User: How does a binder grip a site that mixes greasy side chains, exposed strand backbone and charges of both signs? The target is a cyanovirin-N domain-containing protein from Trichophyton, and the binder is a nanobody.

Target: MSFHQSAQGVRLEDDHVLVAELRNDNGDYVTARLDLNSVLGNFNGNFSWGERDFSNSACNIRLQFDEAINLPILRATLTTSSGDQVARDVNLAERITNKNGCFELQ

Starting nanobody: QVQLQESGGGLVQAGDSLRLSCAASGRTSSISIMGWFRQAPGKEREFVAASFGGMLYADSVKGRFTISRNNAKNTVYLQMNSLKPEDTAVYYCVADGPGSKSPINSPEGYAYWGQGTQVTVSS

Predicted structure:
């Protein structure tokens, strides 16, 4: 299931590192880190899973936890291939799960 | 600049387990991702698993294989359970290099490749 439902302290470090305390199979919370630049890119002004280094062409990067829908939304201004800057978001819970206290990309 | 040395391969029967290890040496500070590919005779290299703080698995191995990593030792492990004859292949340890932009499940994403360790699963 999505990682945020079994996580505490979900935050972003250095604009591109997802950090949380994830509940493992023993019920203990352990610190886990996932560098989003390893798995998330910017394809012509859109977040793109499976690509890399999104933060190199982004600014105003933040992780917002929308209380109304309880989802970890990554927001940024992305630079398009033509040089325009566009505001975008992506729901990190769509591809990232908690497996035994570790982030797993689906 | 980076050398990868795999170990732990061998001949086993279907249903058995094996644990592969891969130690990185050299200029390891630039490594972000370590992982495993495999190549069966007459087939293309196939992504198996990657560790990058999180983990990603090929669908064919999910639930059976587990990747883990000891960053202090620059070592990645692949625990392979419930092995099938279809898992027979040379298993390659891989590591990315500086500035890699290719997807993590693509061979082009990795600058460094080990020599491979043979895993043979008999029926």
């Amino acid at each position: 299931m999505s990682f945020h439902q079994s996580a505490q302290g979900v935050r972003l470090e250095d604009d591109h590192v997802l950090v949380a305390e994830l509940r493992n199979d023993n019920g203990d919370y352990v610190t886990a880190r996932l560098d989003l630049n390893s798995v998330l890119g910017n394809f012509n002004g859109n977040f793109s899973w499976g690509e890399r280094d999104f933060s190199n062409s982004a600014c105003n990067i933040r992780l917002q936890f929308d209380e109304a829908i309880n989802l970890p939304i990554l927001r940024a201004t992305l630079t398009t291939s033509s040089g325009d800057q566009v505001a975008r978001d992506v729901n990190l819970a769509e591809r990232i799960t908690n497996k035994n206290g570790c982030f797993e990309l689906q | 600049q980076v050398q990868l040395q795999e170990s732990g391969g061998g001949l086993v029967q279907a249903g058995d387990s094996l644990r592969l290890s891969c130690a990185a040496s050299g200029r390891t500070s630039s490594i972000s991702i370590m992982g495993w590919f495999r190549q069966a005779p007459g087939k293309e290299r196939e992504f198996v698993a990657a560790s990058f703080g999180g983990m990603l698995y090929a669908d064919s191995v999910k639930g059976r294989f587990t990747i883990s990593r000891n960053n202090a030792k620059n070592t990645v492990y692949l625990q392979m359970n419930s092995l099938k004859p279809e898992d027979t292949a040379v298993y390659y340890c891989v590591a990315d290099g500086p500035g890699s932009k290719s997807p993590i499940n693509s061979p082009e994403g990795y600058a460094y490749w080990g020599q491979g360790t043979q895993v043979t699963v008999s029926s």

Reply: It has to cover the nonpolar surface while giving buried polar groups partners to replace water. Every structure and outcome here is computed, and none is measured. Numbering is sequential along each chain, not an antibody scheme. Each mutant is compared with the template, the best design so far.

User: What does G54A/S100M do?

Reply: It ranks worse. In the template, Gly54 of the CDR2 loop grazes target Arg33, Leu34 and Phe103, while Ser100 of CDR3 hydrogen-bonds to target Arg52. The mutant has no reliable predicted pose, and neither change can be singled out.

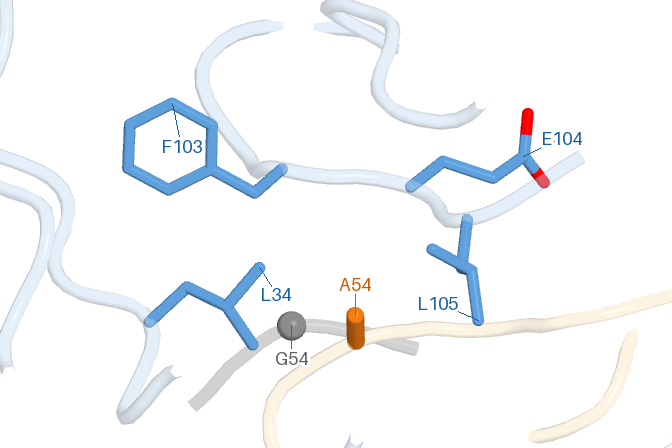
G54A near target Leu34, Phe103, Glu104 and Leu105, with the old residue gray, the new orange and the target blue. These views use one predicted model apiece and draw its polar contacts as dashes; some don't hold up in repeat predictions, and the text doesn't count them.

User: And S100D alone?

Reply: This mutant is inferior by the score. Aspartate might be expected to turn serine's hydrogen bond with target Arg52 into a salt bridge, but the complex is too uncertain to show one. A nearby opposite charge does not guarantee a gain.

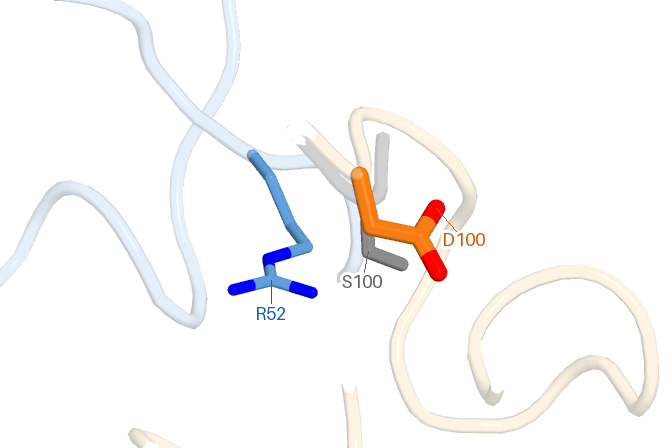
S100D beside target Arg52.

User: How about L56A/I104E?

Reply: The pair ranks worse. Binder Leu56 in CDR2 rests against target Leu105, and Ile104 in CDR3 skims target Ser38, Val39, Gly50 and Arg52. Trimming one hydrophobic side chain and charging the other may cost nonpolar contact, though the mutant's placement is uncertain.

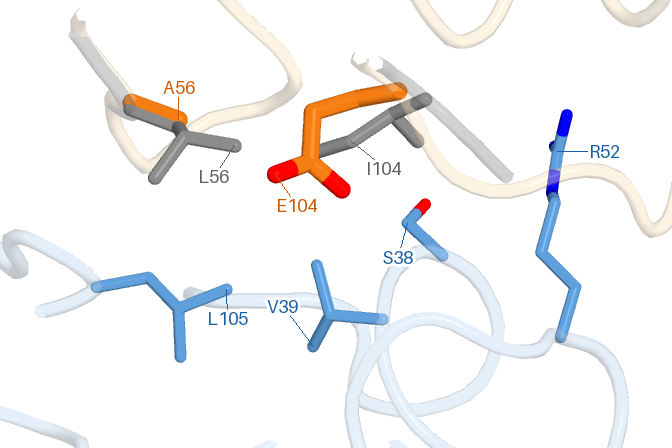
L56A/I104E laid onto the template's pose, with target Ser38, Val39, Arg52 and Leu105.

User: What happens with L56K?

Reply: It also ranks worse, and gives no dependable pose. Target Leu105 plausibly suits a nonpolar neighbor like leucine better than a flexible, charged lysine.

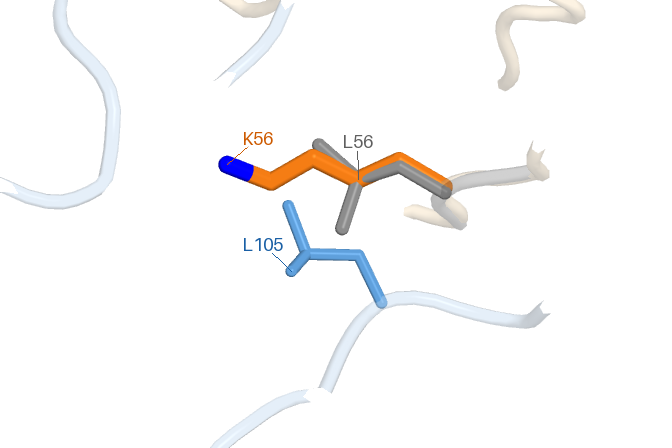
L56K laid onto the template's pose beside target Leu105.

User: What about I33V/S100G?

Reply: This mutant is superior by the score and becomes the template. Binder Ile33 in CDR1 lies against target Arg52, whereas the shorter valine only brushes it and Ser38. Gly100 gives up serine's hydrogen bond and sits lightly by target Arg52 and Asp53. Meanwhile, binder Ile104 gains packing against target Val39. Smaller residues may let the loops settle differently, but the changes arrive together.

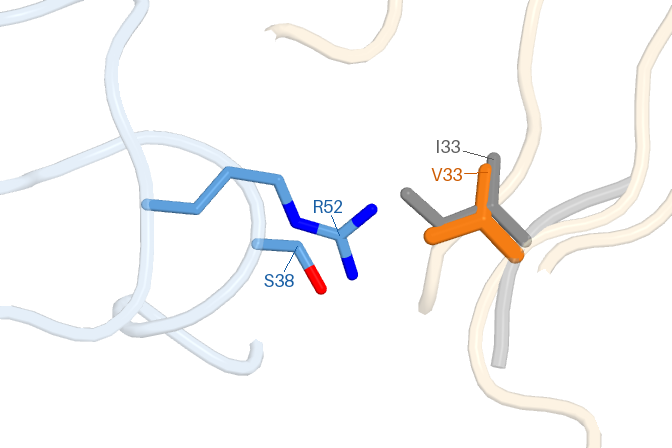
I33V near target Ser38 and Arg52.

User: How does Y57R fare?

Reply: It ranks far better and is carried forward. Tyrosine at this CDR2 position leans on target Glu104, while arginine forms a salt bridge with it. Binder Gly54 also gains a backbone hydrogen bond to target Arg33. These gains apparently outweigh placing a positive charge near target Lys99.

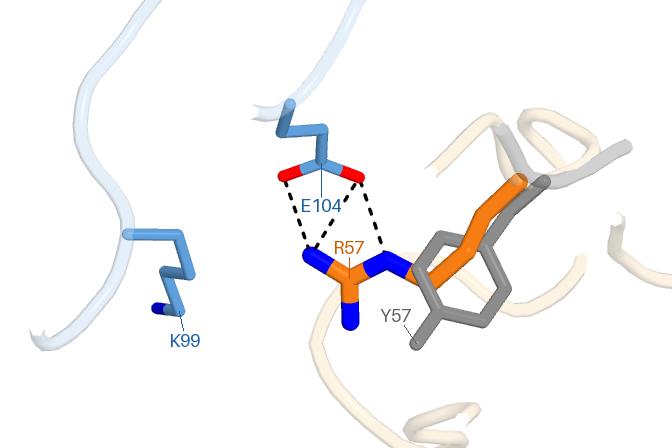
Y57R with target Lys99 and Glu104.

User: And I104L?

Reply: By the score, it is far inferior. The template's isoleucine packs against target Val39 and Arg52; leucine keeps Arg52 but trades Val39 for Ser38. The two side chains are the same size, so branching probably matters for reaching the nonpolar valine.

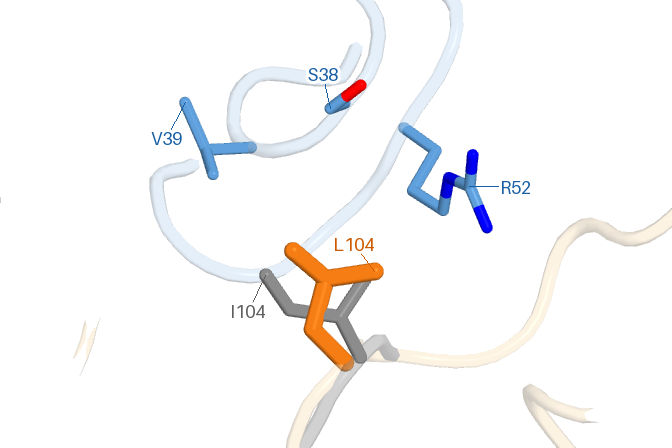
I104L with target Ser38, Val39 and Arg52.

User: What does I104F give?

Reply: It ranks far worse. A rigid ring may not fit where isoleucine meets target Val39 and Arg52, although there is no trustworthy pose to confirm that.

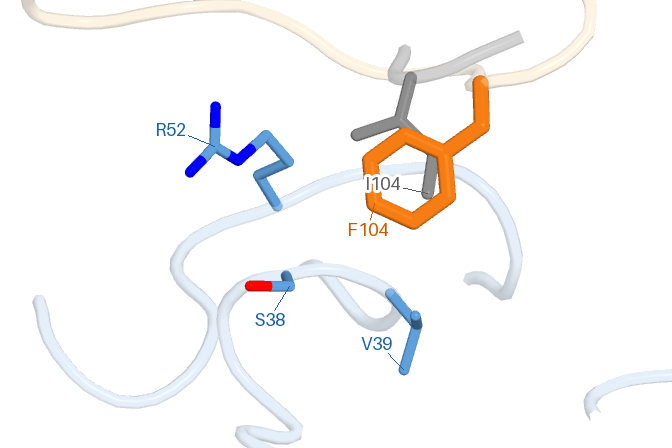
I104F with target Ser38, Val39 and Arg52.

User: What about F52L, in CDR2?

Reply: The mutant is far inferior by the score. Binder Phe52 covers target Leu34, Ser38 and Val39, and its backbone hydrogen-bonds to that of target Asp35. Leucine's placement is unresolved, but it probably offers too little surface for this patch.

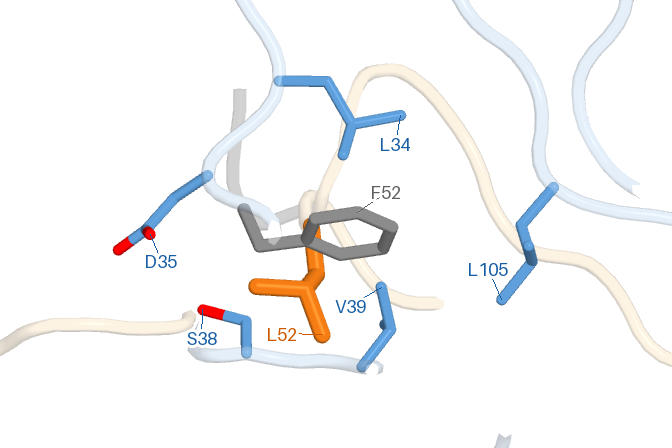
F52L laid onto the template's pose, with target Leu34, Asp35, Ser38, Val39 and Leu105.

User: How does R57Y/S102Y compare?

Reply: It ranks far worse, without a reliable pose. Restoring tyrosine removes the charge that pairs with target Glu104, a likely cost given the Y57R result. Ser102 in CDR3 only grazes target Arg52, and the effect of enlarging it cannot be separated.

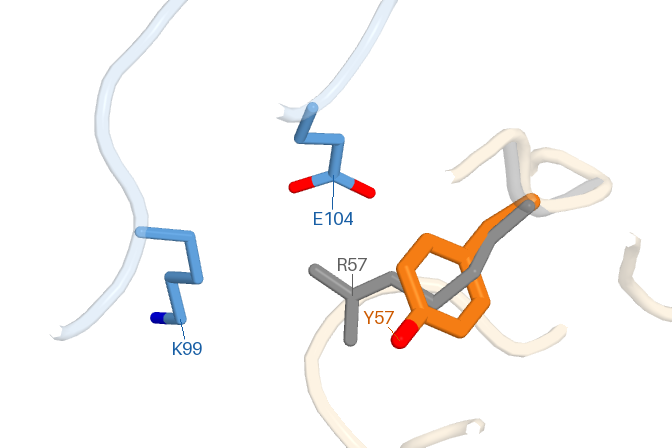
R57Y laid onto the template's pose, with target Lys99 and Glu104.

User: And F52Y/L56I?

Reply: These changes together rank far worse. One adds a hydroxyl to the ring covering target Leu34, Ser38 and Val39; the other moves a side-chain branch beside target Leu105. Either could disturb close packing, but the uncertain model cannot say which.

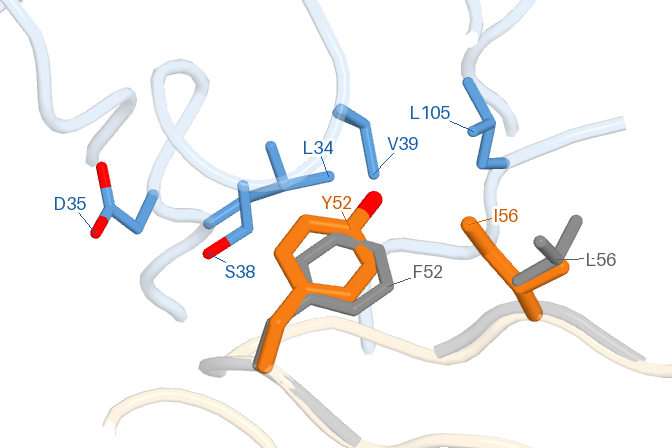
F52Y/L56I laid onto the template's pose, with target Leu34, Asp35, Ser38, Val39 and Leu105.

User: What comes of V33W?

Reply: Tryptophan is far inferior by the score. Valine makes only light contact with target Ser38 and Arg52, and a bulky indole may crowd that space. No credible pose is available to check this.

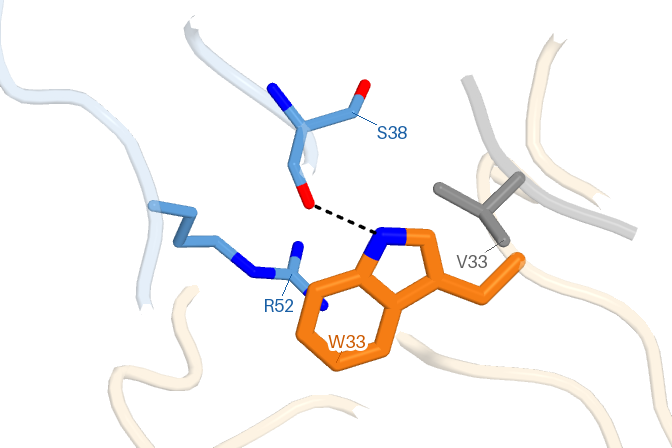
V33W near target Ser38 and Arg52.

User: How about R57Y/K101Q?

Reply: That mutant ranks far worse, and its contacts are uncertain. It removes the arginine that pairs with target Glu104 and neutralizes a CDR3 lysine lying near target Arg52 and Asp53. Losing the arginine could suffice, so the role of K101Q stays open.

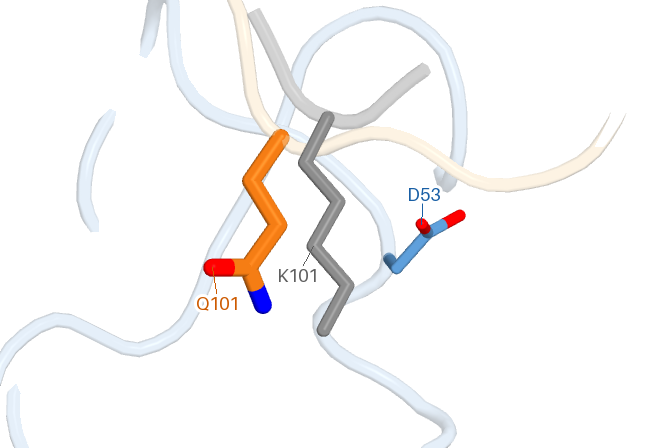
K101Q laid onto the template's pose beside target Asp53.

User: What does V33I do alone?

Reply: It ranks far worse. Isoleucine presses on target Ser38, which valine only brushes. Elsewhere, binder Gly54 loses its backbone bond to target Arg33, and binder Ile104 loses its packing against target Val39 and Arg52. One extra carbon seems to shift the wider interface, which supports a real role for valine in this template.

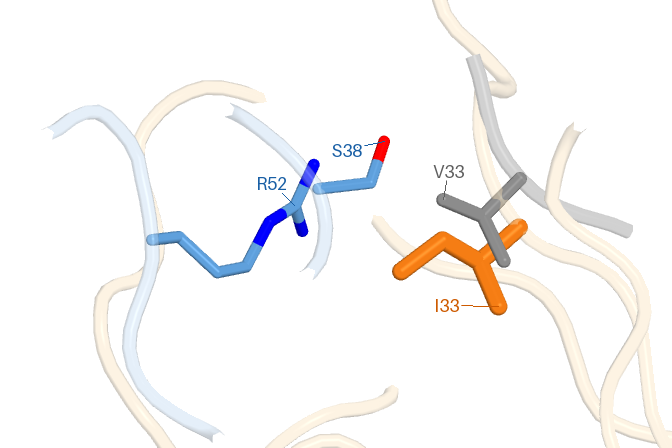
V33I near target Ser38 and Arg52.

User: And S32T/G100D?

Reply: The pair ranks better and joins the template. In CDR1, Ser32 skims target Arg52, and threonine adds faint contact with target Asp35 and Ser38. Asp100, like glycine, only grazes target Arg52 and Asp53. These contacts do not explain the gain. Aspartate here ranks worse than serine in the starting design, so its value may depend on context, or threonine may be responsible.

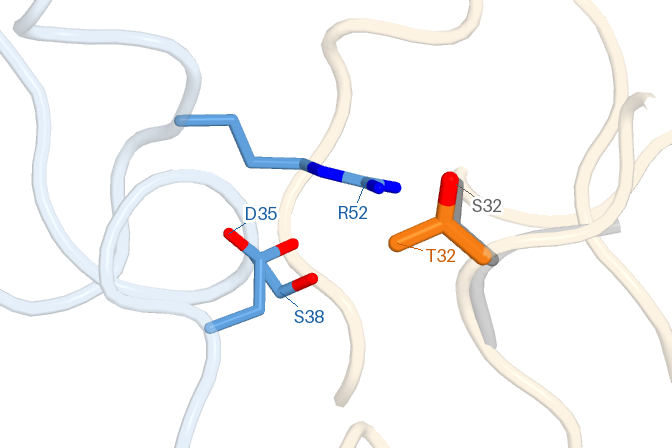
S32T with target Asp35, Ser38 and Arg52.

User: What about S102H/G109I?

Reply: It is far inferior by the score. Both original CDR3 residues lie at the fringe of target Arg52. Larger side chains might crowd or reshape the loop, but with no dependable pose the cause is unclear.

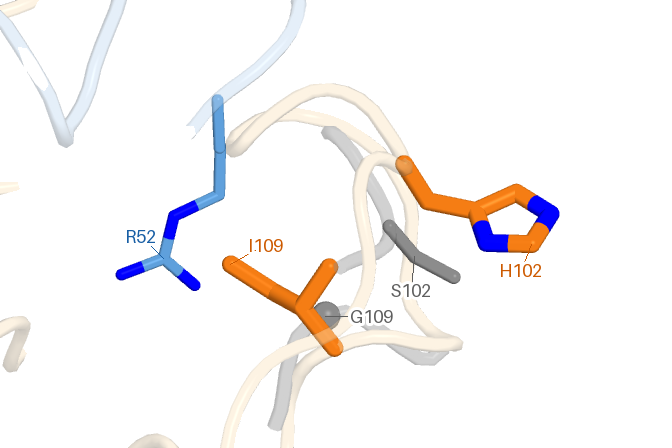
S102H/G109I near target Arg52.

User: Which design is best overall?

Reply: The one carrying S32T/I33V/Y57R/S100D, which ranks far better than the start and has a confidently predicted interface.

Its sequence: QVQLQESGGGLVQAGDSLRLSCAASGRTSSITVMGWFRQAPGKEREFVAASFGGMLRADSVKGRFTISRNNAKNTVYLQMNSLKPEDTAVYYCVADGPGDKSPINSPEGYAYWGQGTQVTVSS

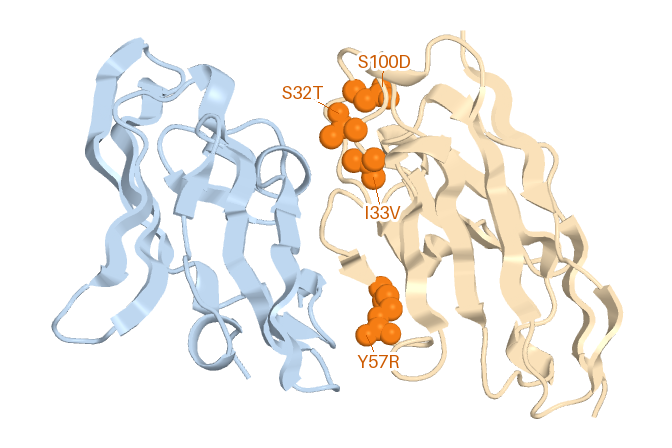
The whole final complex, with the target pale blue, the binder pale orange and side chains that differ from the start as orange spheres.

User: What does this target want from a binder?

Reply: The predictions favor a CDR2 that combines backbone pairing with nonpolar packing. Binder Phe52 and Gly54 bond to the backbone of target Asp35 and Arg33, respectively. Binder Met55 bonds to the backbone of target Phe103 and Leu105 while lying against Lys99 and Glu104. The preferred hydrophobic side chains are phenylalanine at 52 over target Leu34 and Val39, leucine at 56 against target Leu105, and, in CDR3, isoleucine at 104 against target Val39 and Arg52.

Around that core, they favor complementary charges: binder Arg57 with target Glu104, binder Asp96 with target Arg52, and binder Lys101 with target Asp53. Framework Lys62 adds a hydrogen bond to target Gln106. Of these, only Arg57 is tested by a single change.

Binder position 33 does best with a small valine. The predictions argue against adding bulk there, removing the charge at 57, putting lysine at 56, or reshaping the side chains at 52 and 104, even by changes that look conservative.